# Fitting a nanobody to a charged helical surface

How does a binder grip a surface where acidic and basic side chains crowd around a few hydrocarbon ones? Covering the hydrocarbon can pay, but any polar group buried along the way needs a partner to replace the water it loses. That is the problem posed by our target, a winged helix-turn-helix transcriptional regulator from Bacillota, or possibly one domain of it.

Target sequence: MNCQTNLKLPLKELSHNGVMNKAKTLDEKLLDLLKEDGNQSAAGLAEIVGSSQRTVQRALRRLMDEGKIEHVGSNRFGHYVIK

Starting nanobody: QVQLQESGGGLVQAGGSLRLSCAASGSISYIYRAGWYRQAPGKEREFVAGIRFTGRTGYADSVKGRFTISRDNAKNTVYLQMNSLKPEDTAVYYCAVADLLYGSGFDFSESGFNYWGQGTQVTVSS

The two are predicted to dock like this:
Amino acid sequence: MNCQTNLKLPLKELSHNGVMNKAKTLDEKLLDLLKEDGNQSAAGLAEIVGSSQRTVQRALRRLMDEGKIEHVGSNRFGHYVIK
Amino acid sequence: QVQLQESGGGLVQAGGSLRLSCAASGSISYIYRAGWYRQAPGKEREFVAGIRFTGRTGYADSVKGRFTISRDNAKNTVYLQMNSLKPEDTAVYYCAVADLLYGSGFDFSESGFNYWGQGTQVTVSS
Repeated sequence: MNCQTNLKLPLKELSHNGVMNKAKTLDEKLLDLLKEDGNQSAAGLAEIVGSSQRTVQRALRRLMDEGKIEHVGSNRFGHYVIK
Repeated sequence: QVQLQESGGGLVQAGGSLRLSCAASGSISYIYRAGWYRQAPGKEREFVAGIRFTGRTGYADSVKGRFTISRDNAKNTVYLQMNSLKPEDTAVYYCAVADLLYGSGFDFSESGFNYWGQGTQVTVSS
């Protein structure tokens, strides 16, 4: 199954590289970005996701209120972690 | 639909340099990760270099210190600067990108990339 191809994962991982992939929501995109690097500003995230800073700030607050992320450390030097 | 177009391949003498480019066109939202892979005749495709949206890079041991991956977000283009080329670097080089809108995974495994280029031949003569 996995000898000379780039297939190292189960078949469902292979199916996600087709054109039928479901587009991610803003919250899903933010979670993915923060999982890779939690030390990002709302302004930087807004540039990446193509939304206003205000929209990203509201989404981050919503995610914190829902318990999906947490801001850890000081106000100035803290970062987000996925819960 | 997204298409990747590699360019900059060709024939070069050992010790020379080449710069590969990979331009993404179509409905790409944001290049979240990009990478270069290569495959020589009779060998498995292998990772060469990768770059994350953070700017953090990774390289295969065989190319460290000689190759540099970079990107230009404004142009949706990924580059591979290849210096001090050796005959062992001869291969077809493939560009791969992960789009934030649809992508999954966080490493440079091949399954983490949504789109792949057709490949560009690099031949290093002695």

Nothing here comes from the bench: structures and outcomes alike are computed. Numbering runs sequentially along each chain, without an antibody scheme. Every swap is in the nanobody, whose binding loops are CDR1, CDR2 and CDR3. Each design is built on and compared with the baseline, the best design so far.

## 1. Position 102

Tyr102 in CDR3 rests against the target's loop residues Lys22 and Ala23. What happens when p.Tyr102Phe removes its hydroxyl?

Result: The design ranks far worse, and the model cannot place it reliably. The hydroxyl appears to matter, although the starting contacts do not show why.

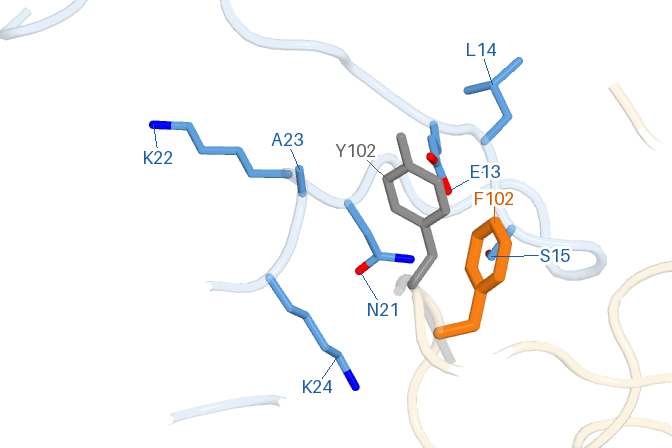
The p.Tyr102Phe swap near target Asn21, Lys22 and Ala23, with the old side chain gray, the new one orange and target residues blue. The close-ups each come from a single predicted structure, whose polar contacts are dashed; a bond that most other predictions lack is treated as absent in the text.

## 2. Position 53

Phe53 in CDR2 lies against target Leu33, Glu36, Gln40 and Ile48. What does adding a hydroxyl with p.Phe53Tyr do?

Result: This is a far better predicted binder and becomes the baseline. The pose shifts, and Tyr53 hydrogen-bonds to the target's Leu33 backbone and Gln40 while still touching Leu33, Glu36 and Ile48. The likely advantage is that the ring keeps covering hydrocarbon while its tip satisfies polar groups.

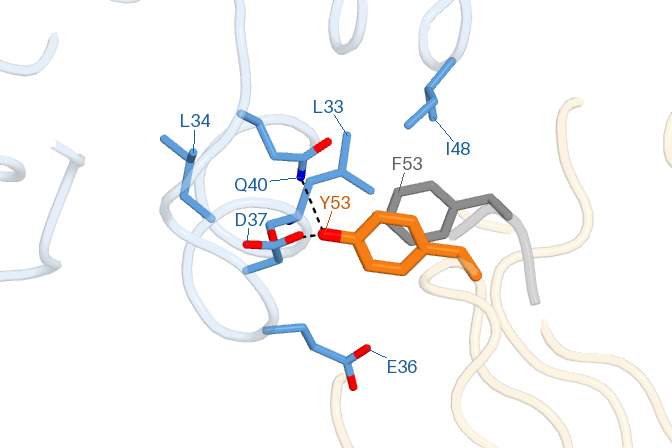
The p.Phe53Tyr swap among target Leu33, Glu36, Gln40 and Ile48.

## 3. Positions 32, 101 and 115

Tyr32 in CDR1 touches target Asp32 and Leu33, hydrogen-bonding to the Asp32 backbone. In CDR3, Leu101 touches target Ala23 and pairs backbones with Lys24, while Tyr115 meets target Asn17. How do p.Tyr32Asn, p.Leu101Ala and p.Tyr115Asp fare together?

Result: The modelled interface deteriorates sharply, leaving no dependable pose. Every swap shrinks a side chain, so lost packing is plausible, but none can be singled out.

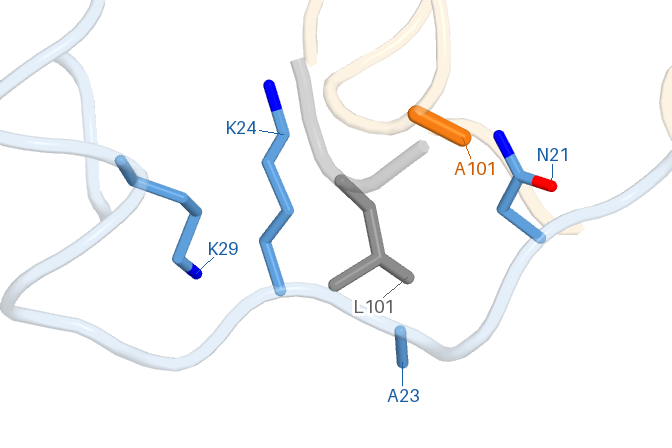
The p.Leu101Ala swap overlaid on the baseline pose, near target Ala23, Lys24 and Lys29.

## 4. Positions 30, 32 and 115

Tyr30 in CDR1 leans on target Ile48, Tyr32 on Asp32 and Leu33, and Tyr115 on Asn17. What follows from p.Tyr30Asp, p.Tyr32Leu and p.Tyr115Asn?

Result: We expect a much weaker binder, and its placement is uncertain. Removing the rings may leave the target's Leu33 and Ile48 poorly covered.

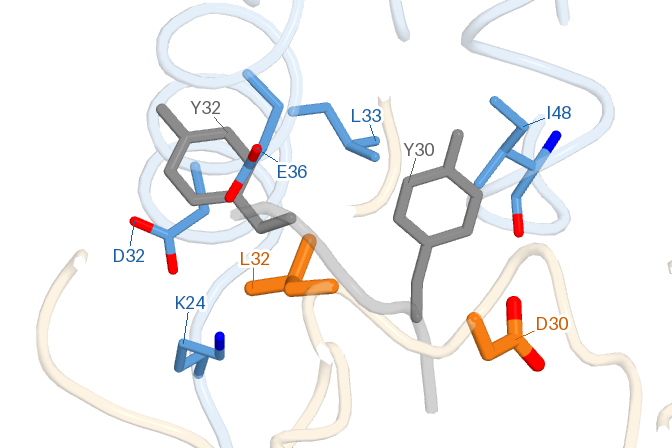
The p.Tyr32Leu and p.Tyr30Asp swaps near target Asp32, Leu33 and Ile48.

## 5. Positions 33, 101 and 103

The nanobody's Arg33 forms a salt bridge with target Glu36. Leu101 touches target Ala23, and both it and Gly103 bond through their backbones to Lys24. What about p.Arg33Leu, p.Leu101Asn and p.Gly103Lys?

Result: The design ranks better, and all three swaps enter the baseline. In a shifted pose, Asn101 keeps the backbone pairing and adds a hydrogen bond to target Lys29. Lys103 lies along target Lys22, pairs backbones with it and forms a salt bridge with Glu28.

The nanobody's new Leu33 has no lasting contact, but its Arg52 and Thr54 engage target Glu36 more closely. The new polar contacts plausibly outweigh the lost bridge, though the credit belongs to the set.

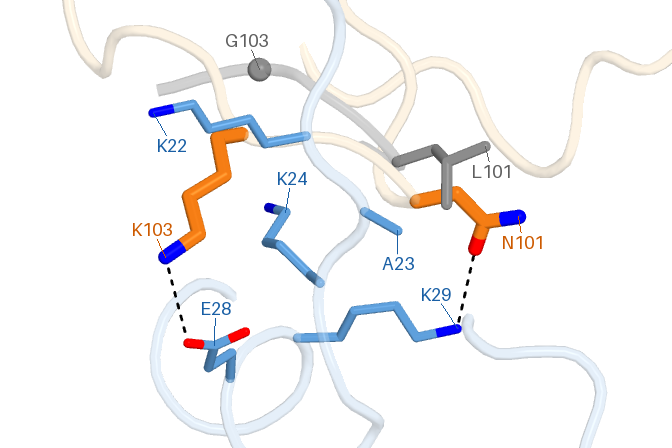
The p.Leu101Asn and p.Gly103Lys swaps beside target Lys22, Lys24, Glu28 and Lys29.

## 6. Position 106

Phe106 in CDR3 now sits against target Asp32. What does the smaller, nonaromatic side chain of p.Phe106Leu do?

Result: A poorer predicted binder emerges. Leu106 meets target Glu36 instead, and the pose moves. The nanobody gains hydrogen bonds from Lys103 to target Lys24 and from Ser104 to Asp32, but Arg52 and Thr54 lose their bonds to Glu36. The ring may help hold the orientation those bonds need.

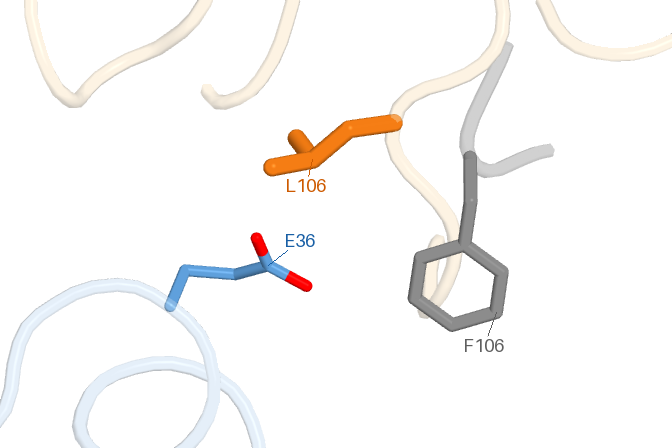
The p.Phe106Leu swap near target Glu36, with the old binder overlaid on the new pose.

## 7. Positions 52, 103 and 113

Arg52 in CDR2 forms a salt bridge with target Glu36, and Lys103 holds Lys22 and Glu28. Phe113 has no regular partner. Where do p.Arg52Tyr, p.Lys103Trp and p.Phe113Gln leave us?

Result: The design ranks worse. Tyr52 still touches target Glu36, Trp103 touches Asp32 and bonds through its backbone to Lys24, and Gln113 stays unengaged. Neutral rings cannot form salt bridges, and a new one from the nanobody's Arg56 to Glu36 in the shifted pose apparently does not compensate.

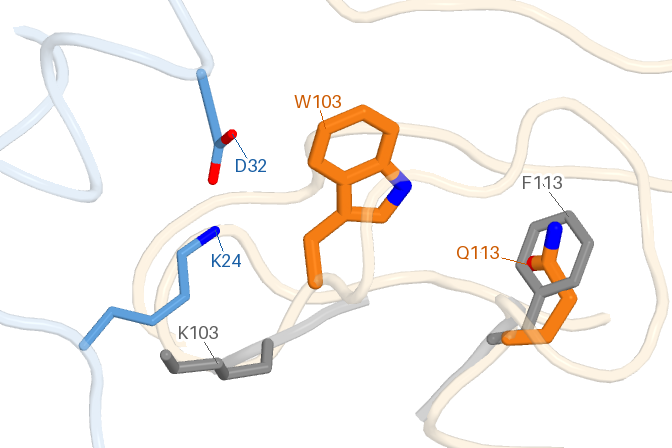
The p.Lys103Trp and p.Phe113Gln swaps with target Lys24 and Asp32, the old binder overlaid on the new pose.

## 8. Positions 53, 101 and 115

Tyr53 bonds to target Leu33 and Gln40, Asn101 to Lys24 and Lys29, and Tyr115 now to Asn21. What is the effect of p.Tyr53Arg, p.Asn101Tyr and p.Tyr115Phe?

Result: The design is expected to be a weaker binder. Arg53 finds no stable partner, and Phe115 only grazes target Asn21. Tyr101 touches target Ala23 and keeps the backbone pairing but loses Lys29. The loss of side-chain hydrogen bonds at all these positions probably contributes.

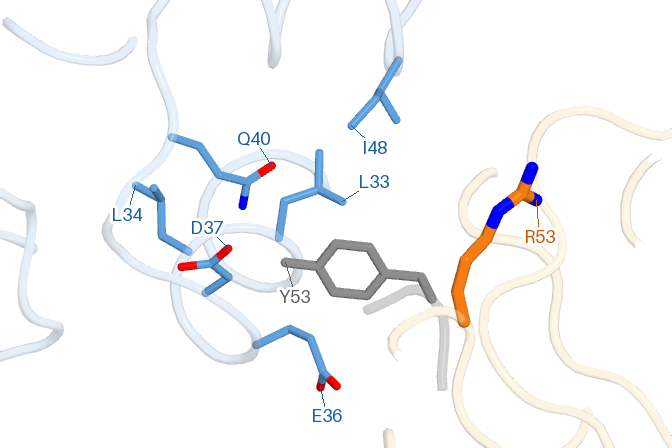
The p.Tyr53Arg swap near target Leu33, Glu36, Gln40 and Ile48.

## 9. Positions 30, 52 and 113

Tyr30 touches target Ile48, Arg52 pairs with Glu36, and Phe113 remains free. How does the site respond to p.Tyr30Asp, p.Arg52Lys and p.Phe113Asn?

Result: The modelled interface deteriorates greatly. Lys52 preserves the salt bridge, the nanobody's Arg56 adds another, and Asn113 stays free. However, Asp30 hardly reaches target Ile48, and Tyr53 slips off it too. Uncovering this hydrophobic residue is a likely cost, though no swap is isolated.

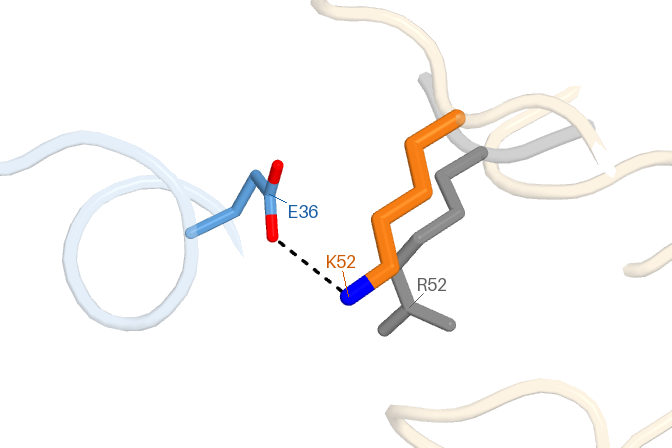
The p.Arg52Lys swap beside target Glu36.

## 10. Positions 32, 53 and 106

Tyr32 contacts target Asp32 and Leu33, Tyr53 bonds to Leu33 and Gln40, and Phe106 touches Asp32. What comes of p.Tyr32Leu, p.Tyr53Phe and p.Phe106Tyr?

Result: This is a poorer predicted binder. Phe53 retains the packing without the hydrogen bonds, consistent with the hydroxyl's value in design 2. Leu32 and Tyr106 merely brush the target, and Lys103 loses target Lys22 and Glu28 as the pose changes.

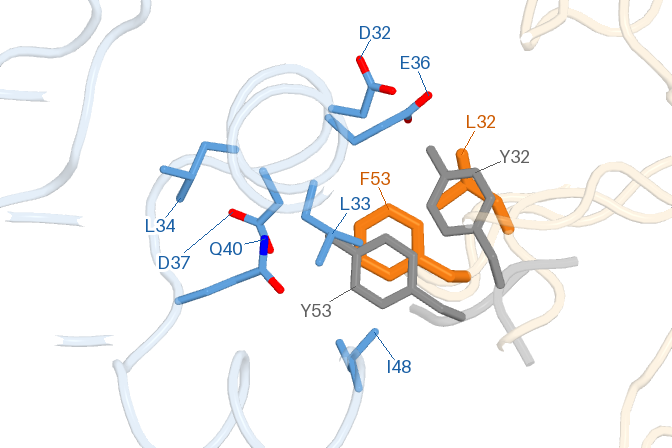
The p.Tyr53Phe and p.Tyr32Leu swaps near target Asp32, Leu33, Gln40 and Ile48.

## 11. Positions 30, 32 and 100

Tyr30 meets target Ile48, and Tyr32 meets Asp32 and Leu33. Leu100 in CDR3 touches target Lys29, Leu33 and Val49, its backbone bonding to Lys24. What do p.Tyr30Trp, p.Tyr32Arg and p.Leu100Pro bring?

Result: The design ranks far worse, with no trustworthy placement. Proline restricts the backbone and lacks an amide hydrogen, which could disturb CDR3, but either CDR1 swap could also be responsible.

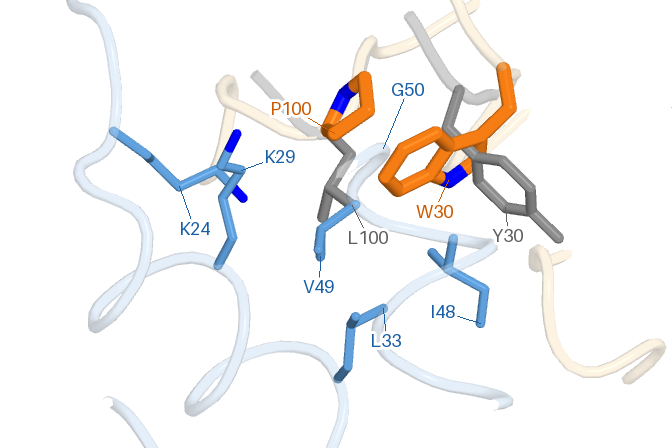
The p.Tyr30Trp and p.Leu100Pro swaps overlaid on the baseline pose, near target Lys24, Lys29, Leu33, Ile48 and Val49.

## 12. Positions 32, 54 and 101

Tyr32 lies on target Asp32 and Leu33, Thr54 hydrogen-bonds to Glu36, and Asn101 bonds to Lys24 and Lys29. How do p.Tyr32Ile, p.Thr54Leu and p.Asn101Asp compare?

Result: A much weaker binder is expected. Ile32 scarcely meets target Leu33, and Leu54, with no hydroxyl to offer, moves to Asp37 and Gln40. Asp101 makes only faint contact with the target's lysines despite its complementary charge, and Lys103 lets go of target Lys22. Charge matching seems insufficient without the geometry to support it.

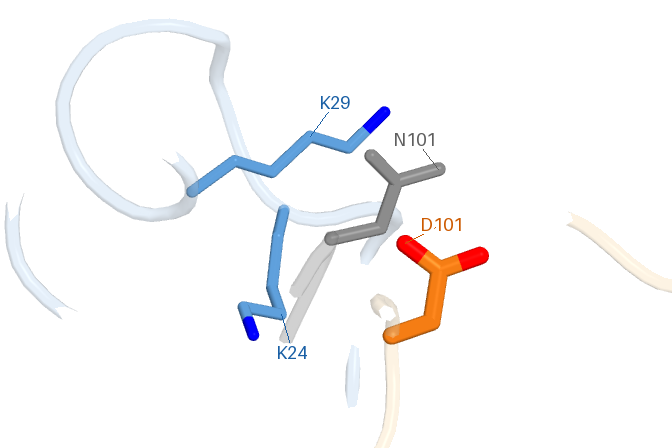
The p.Asn101Asp swap near target Lys24 and Lys29.

## 13. Positions 53, 54 and 110

Tyr53 spans target Leu33, Glu36, Gln40 and Ile48, Thr54 bonds to Glu36, and Glu110 has no steady partner. What happens with p.Tyr53Asp, p.Thr54Lys and p.Glu110Gln?

Result: The design is a far poorer predicted binder, and its pose is unresolved. One possible cause is that Asp53 trades a ring for negative charge near target Glu36 and Asp37.

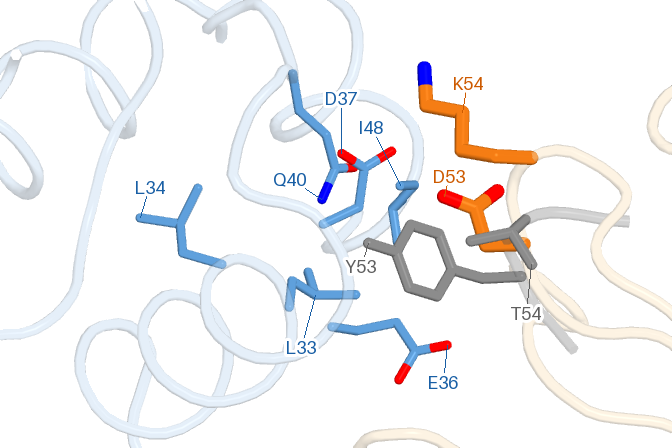
The p.Tyr53Asp and p.Thr54Lys swaps near target Leu33, Glu36, Asp37 and Gln40.

## 14. Position 32

Tyr32 touches target Leu33 and Asp32, bonding to the latter's backbone. What does p.Tyr32Arg do alone, bringing positive charge near that acid?

Result: The modelled interface deteriorates severely. Arg32 makes no lasting contact, and the nanobody shifts. Its Arg56 gains target Glu36 and its Leu100 gains Ile48, but Leu100 and Asn101 lose their bonds to Lys24, and Asn101 also loses Lys29. The tyrosine ring probably helps seat the whole binder, which would also fit the results with Asn, Leu and Ile here.

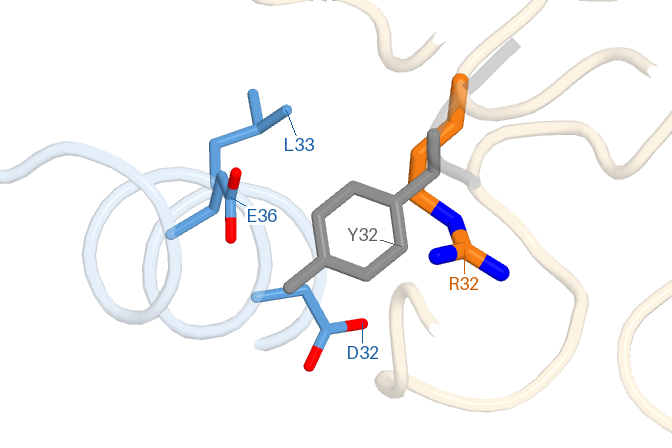
The p.Tyr32Arg swap near target Asp32, Leu33 and Glu36.

## 15. Positions 32, 52 and 54

Tyr32 contacts target Asp32 and Leu33, while Arg52 and Thr54 hold Glu36. What if p.Tyr32Arg is joined by p.Arg52Tyr and p.Thr54His?

Result: The combination ranks far worse, and no convincing pose emerges. Arg32 is costly alone, so we learn only that the CDR2 swaps do not rescue it.

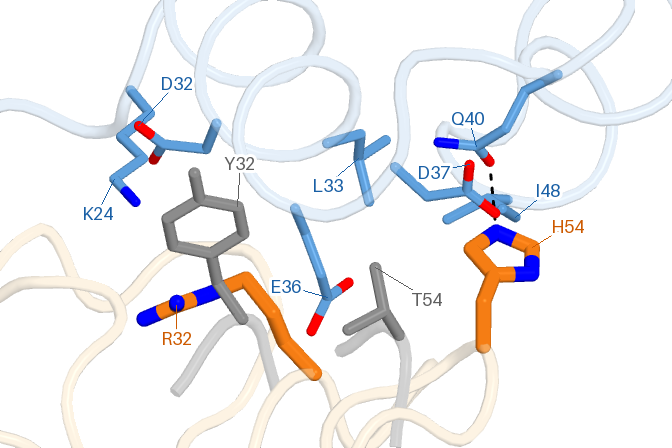
The p.Thr54His and p.Tyr32Arg swaps near target Asp32, Leu33, Glu36 and Asp37.

## 16. Positions 53, 101 and 103

Tyr53 bonds to target Leu33 and Gln40, Asn101 to Lys24 and Lys29, and Lys103 to Lys22 and Glu28. What follows from p.Tyr53Phe, p.Asn101Leu and p.Lys103Gly, which restore their starting residues?

Result: We expect a far weaker binder, without a reliable pose. Polar side-chain contacts are removed from both loops, and the nanobody also lacks its original Arg33 bridge to target Glu36, perhaps leaving too little to orient it.

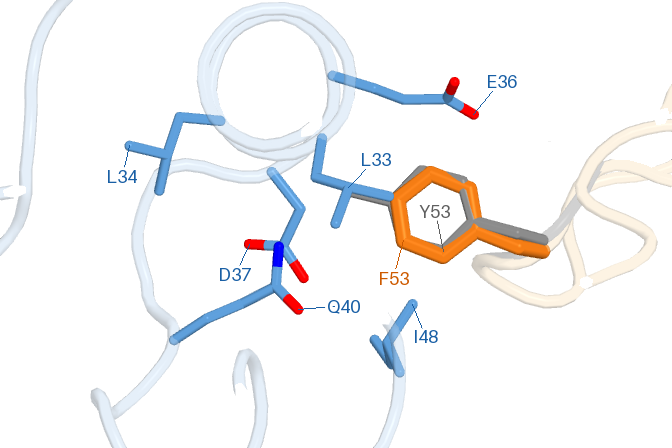
The p.Tyr53Phe swap overlaid on the baseline pose, among target Leu33, Glu36, Gln40 and Ile48.

## 17. Positions 54, 112 and 114

Thr54 bonds to target Glu36. In CDR3, Gly112 has no regular contact, and Asn114 touches and hydrogen-bonds to target Asn21. What do p.Thr54Ser, p.Gly112Ser and p.Asn114His change?

Result: The modelled interface improves, and all three swaps join the baseline. Ser54 keeps the bond to target Glu36, Ser112 stays unengaged, and His114 rests on Asn21 without the hydrogen bond. Tyr32 also loses its bond to target Asp32 as the pose adjusts. The contacts do not explain this gain.

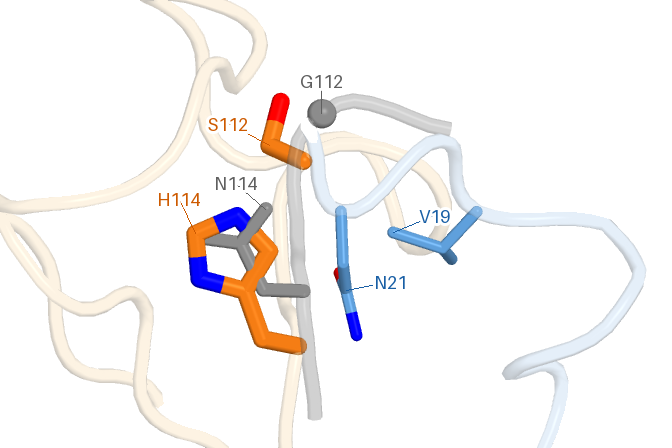
The p.Asn114His and p.Gly112Ser swaps near target Val19 and Asn21.

## 18. Positions 30, 53 and 54

Tyr30 touches target Ile48, Tyr53 spans Leu33, Glu36, Gln40 and Ile48, and Ser54 bonds to Glu36. How do p.Tyr30Ala, p.Tyr53Trp and p.Ser54Gln perform?

Result: The design ranks far worse and cannot be positioned with confidence. Alanine may leave target Ile48 exposed, while the larger CDR2 side chains may disrupt that loop's bonding geometry.

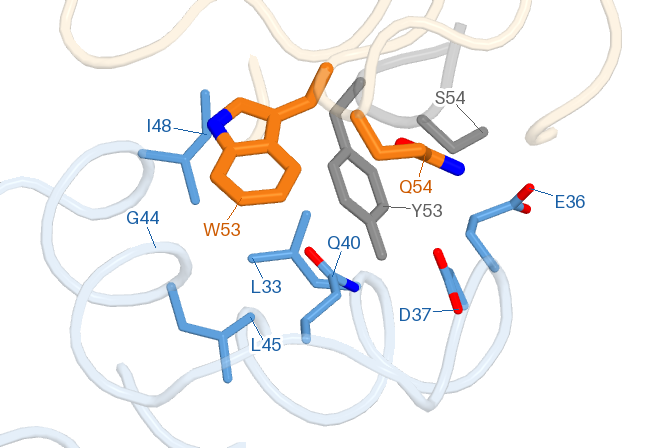
The p.Tyr53Trp and p.Ser54Gln swaps near target Leu33, Glu36, Gln40 and Ile48.

## What the predictions favor

Design 17 is the overall best, a far better predicted binder than the start, with a confidently modelled interface. It carries p.Arg33Leu, p.Phe53Tyr, p.Thr54Ser, p.Leu101Asn, p.Gly103Lys, p.Gly112Ser and p.Asn114His.

Final nanobody: QVQLQESGGGLVQAGGSLRLSCAASGSISYIYLAGWYRQAPGKEREFVAGIRYSGRTGYADSVKGRFTISRDNAKNTVYLQMNSLKPEDTAVYYCAVADLNYKSGFDFSESSFHYWGQGTQVTVSS

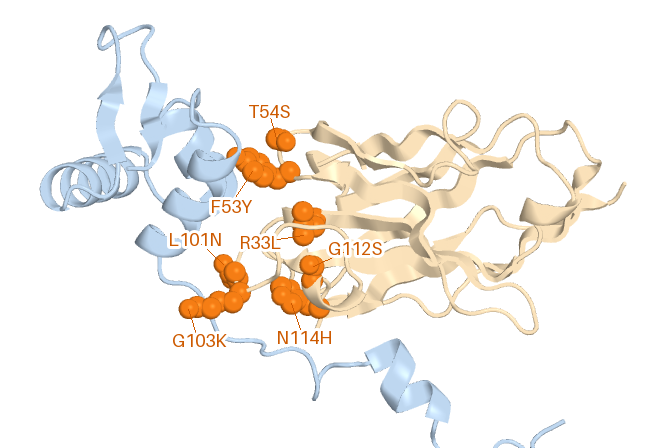
The whole final complex, with the target pale blue, the binder pale orange and side chains that differ from the start as orange spheres.

Over the target's helices, the predictions favor aromatic rings: nanobody Tyr30 on Ile48, Tyr32 on Leu33, Phe106 on Asp32, and Tyr53 across Leu33 and Ile48 with its hydroxyl finding polar partners. Target Glu36 is served by a positive side chain at nanobody position 52 and a small hydroxyl-bearing one at 54.

Along the target's loop, they favor backbone hydrogen bonds from nanobody positions 100, 101 and 103 to Lys24 and Lys22. Among the side chains, hydrophobic Leu100 covers target Lys29 and Leu33, neutral Asn101 bonds to Lys29, and positive Lys103 reaches Glu28. Tyr102 lies against target Asn21, Lys22 and Ala23, with His114 also on Asn21.

Single swaps support tyrosine at nanobody positions 32, 53 and 102 and phenylalanine at 106; the other preferences rest on combined swaps and are less certain. The predictions argue against removing the hydroxyl at 53 or 102, shrinking the ring at 106, uncovering target Ile48, or trading a well-seated ring for a charge simply because an opposite charge lies nearby.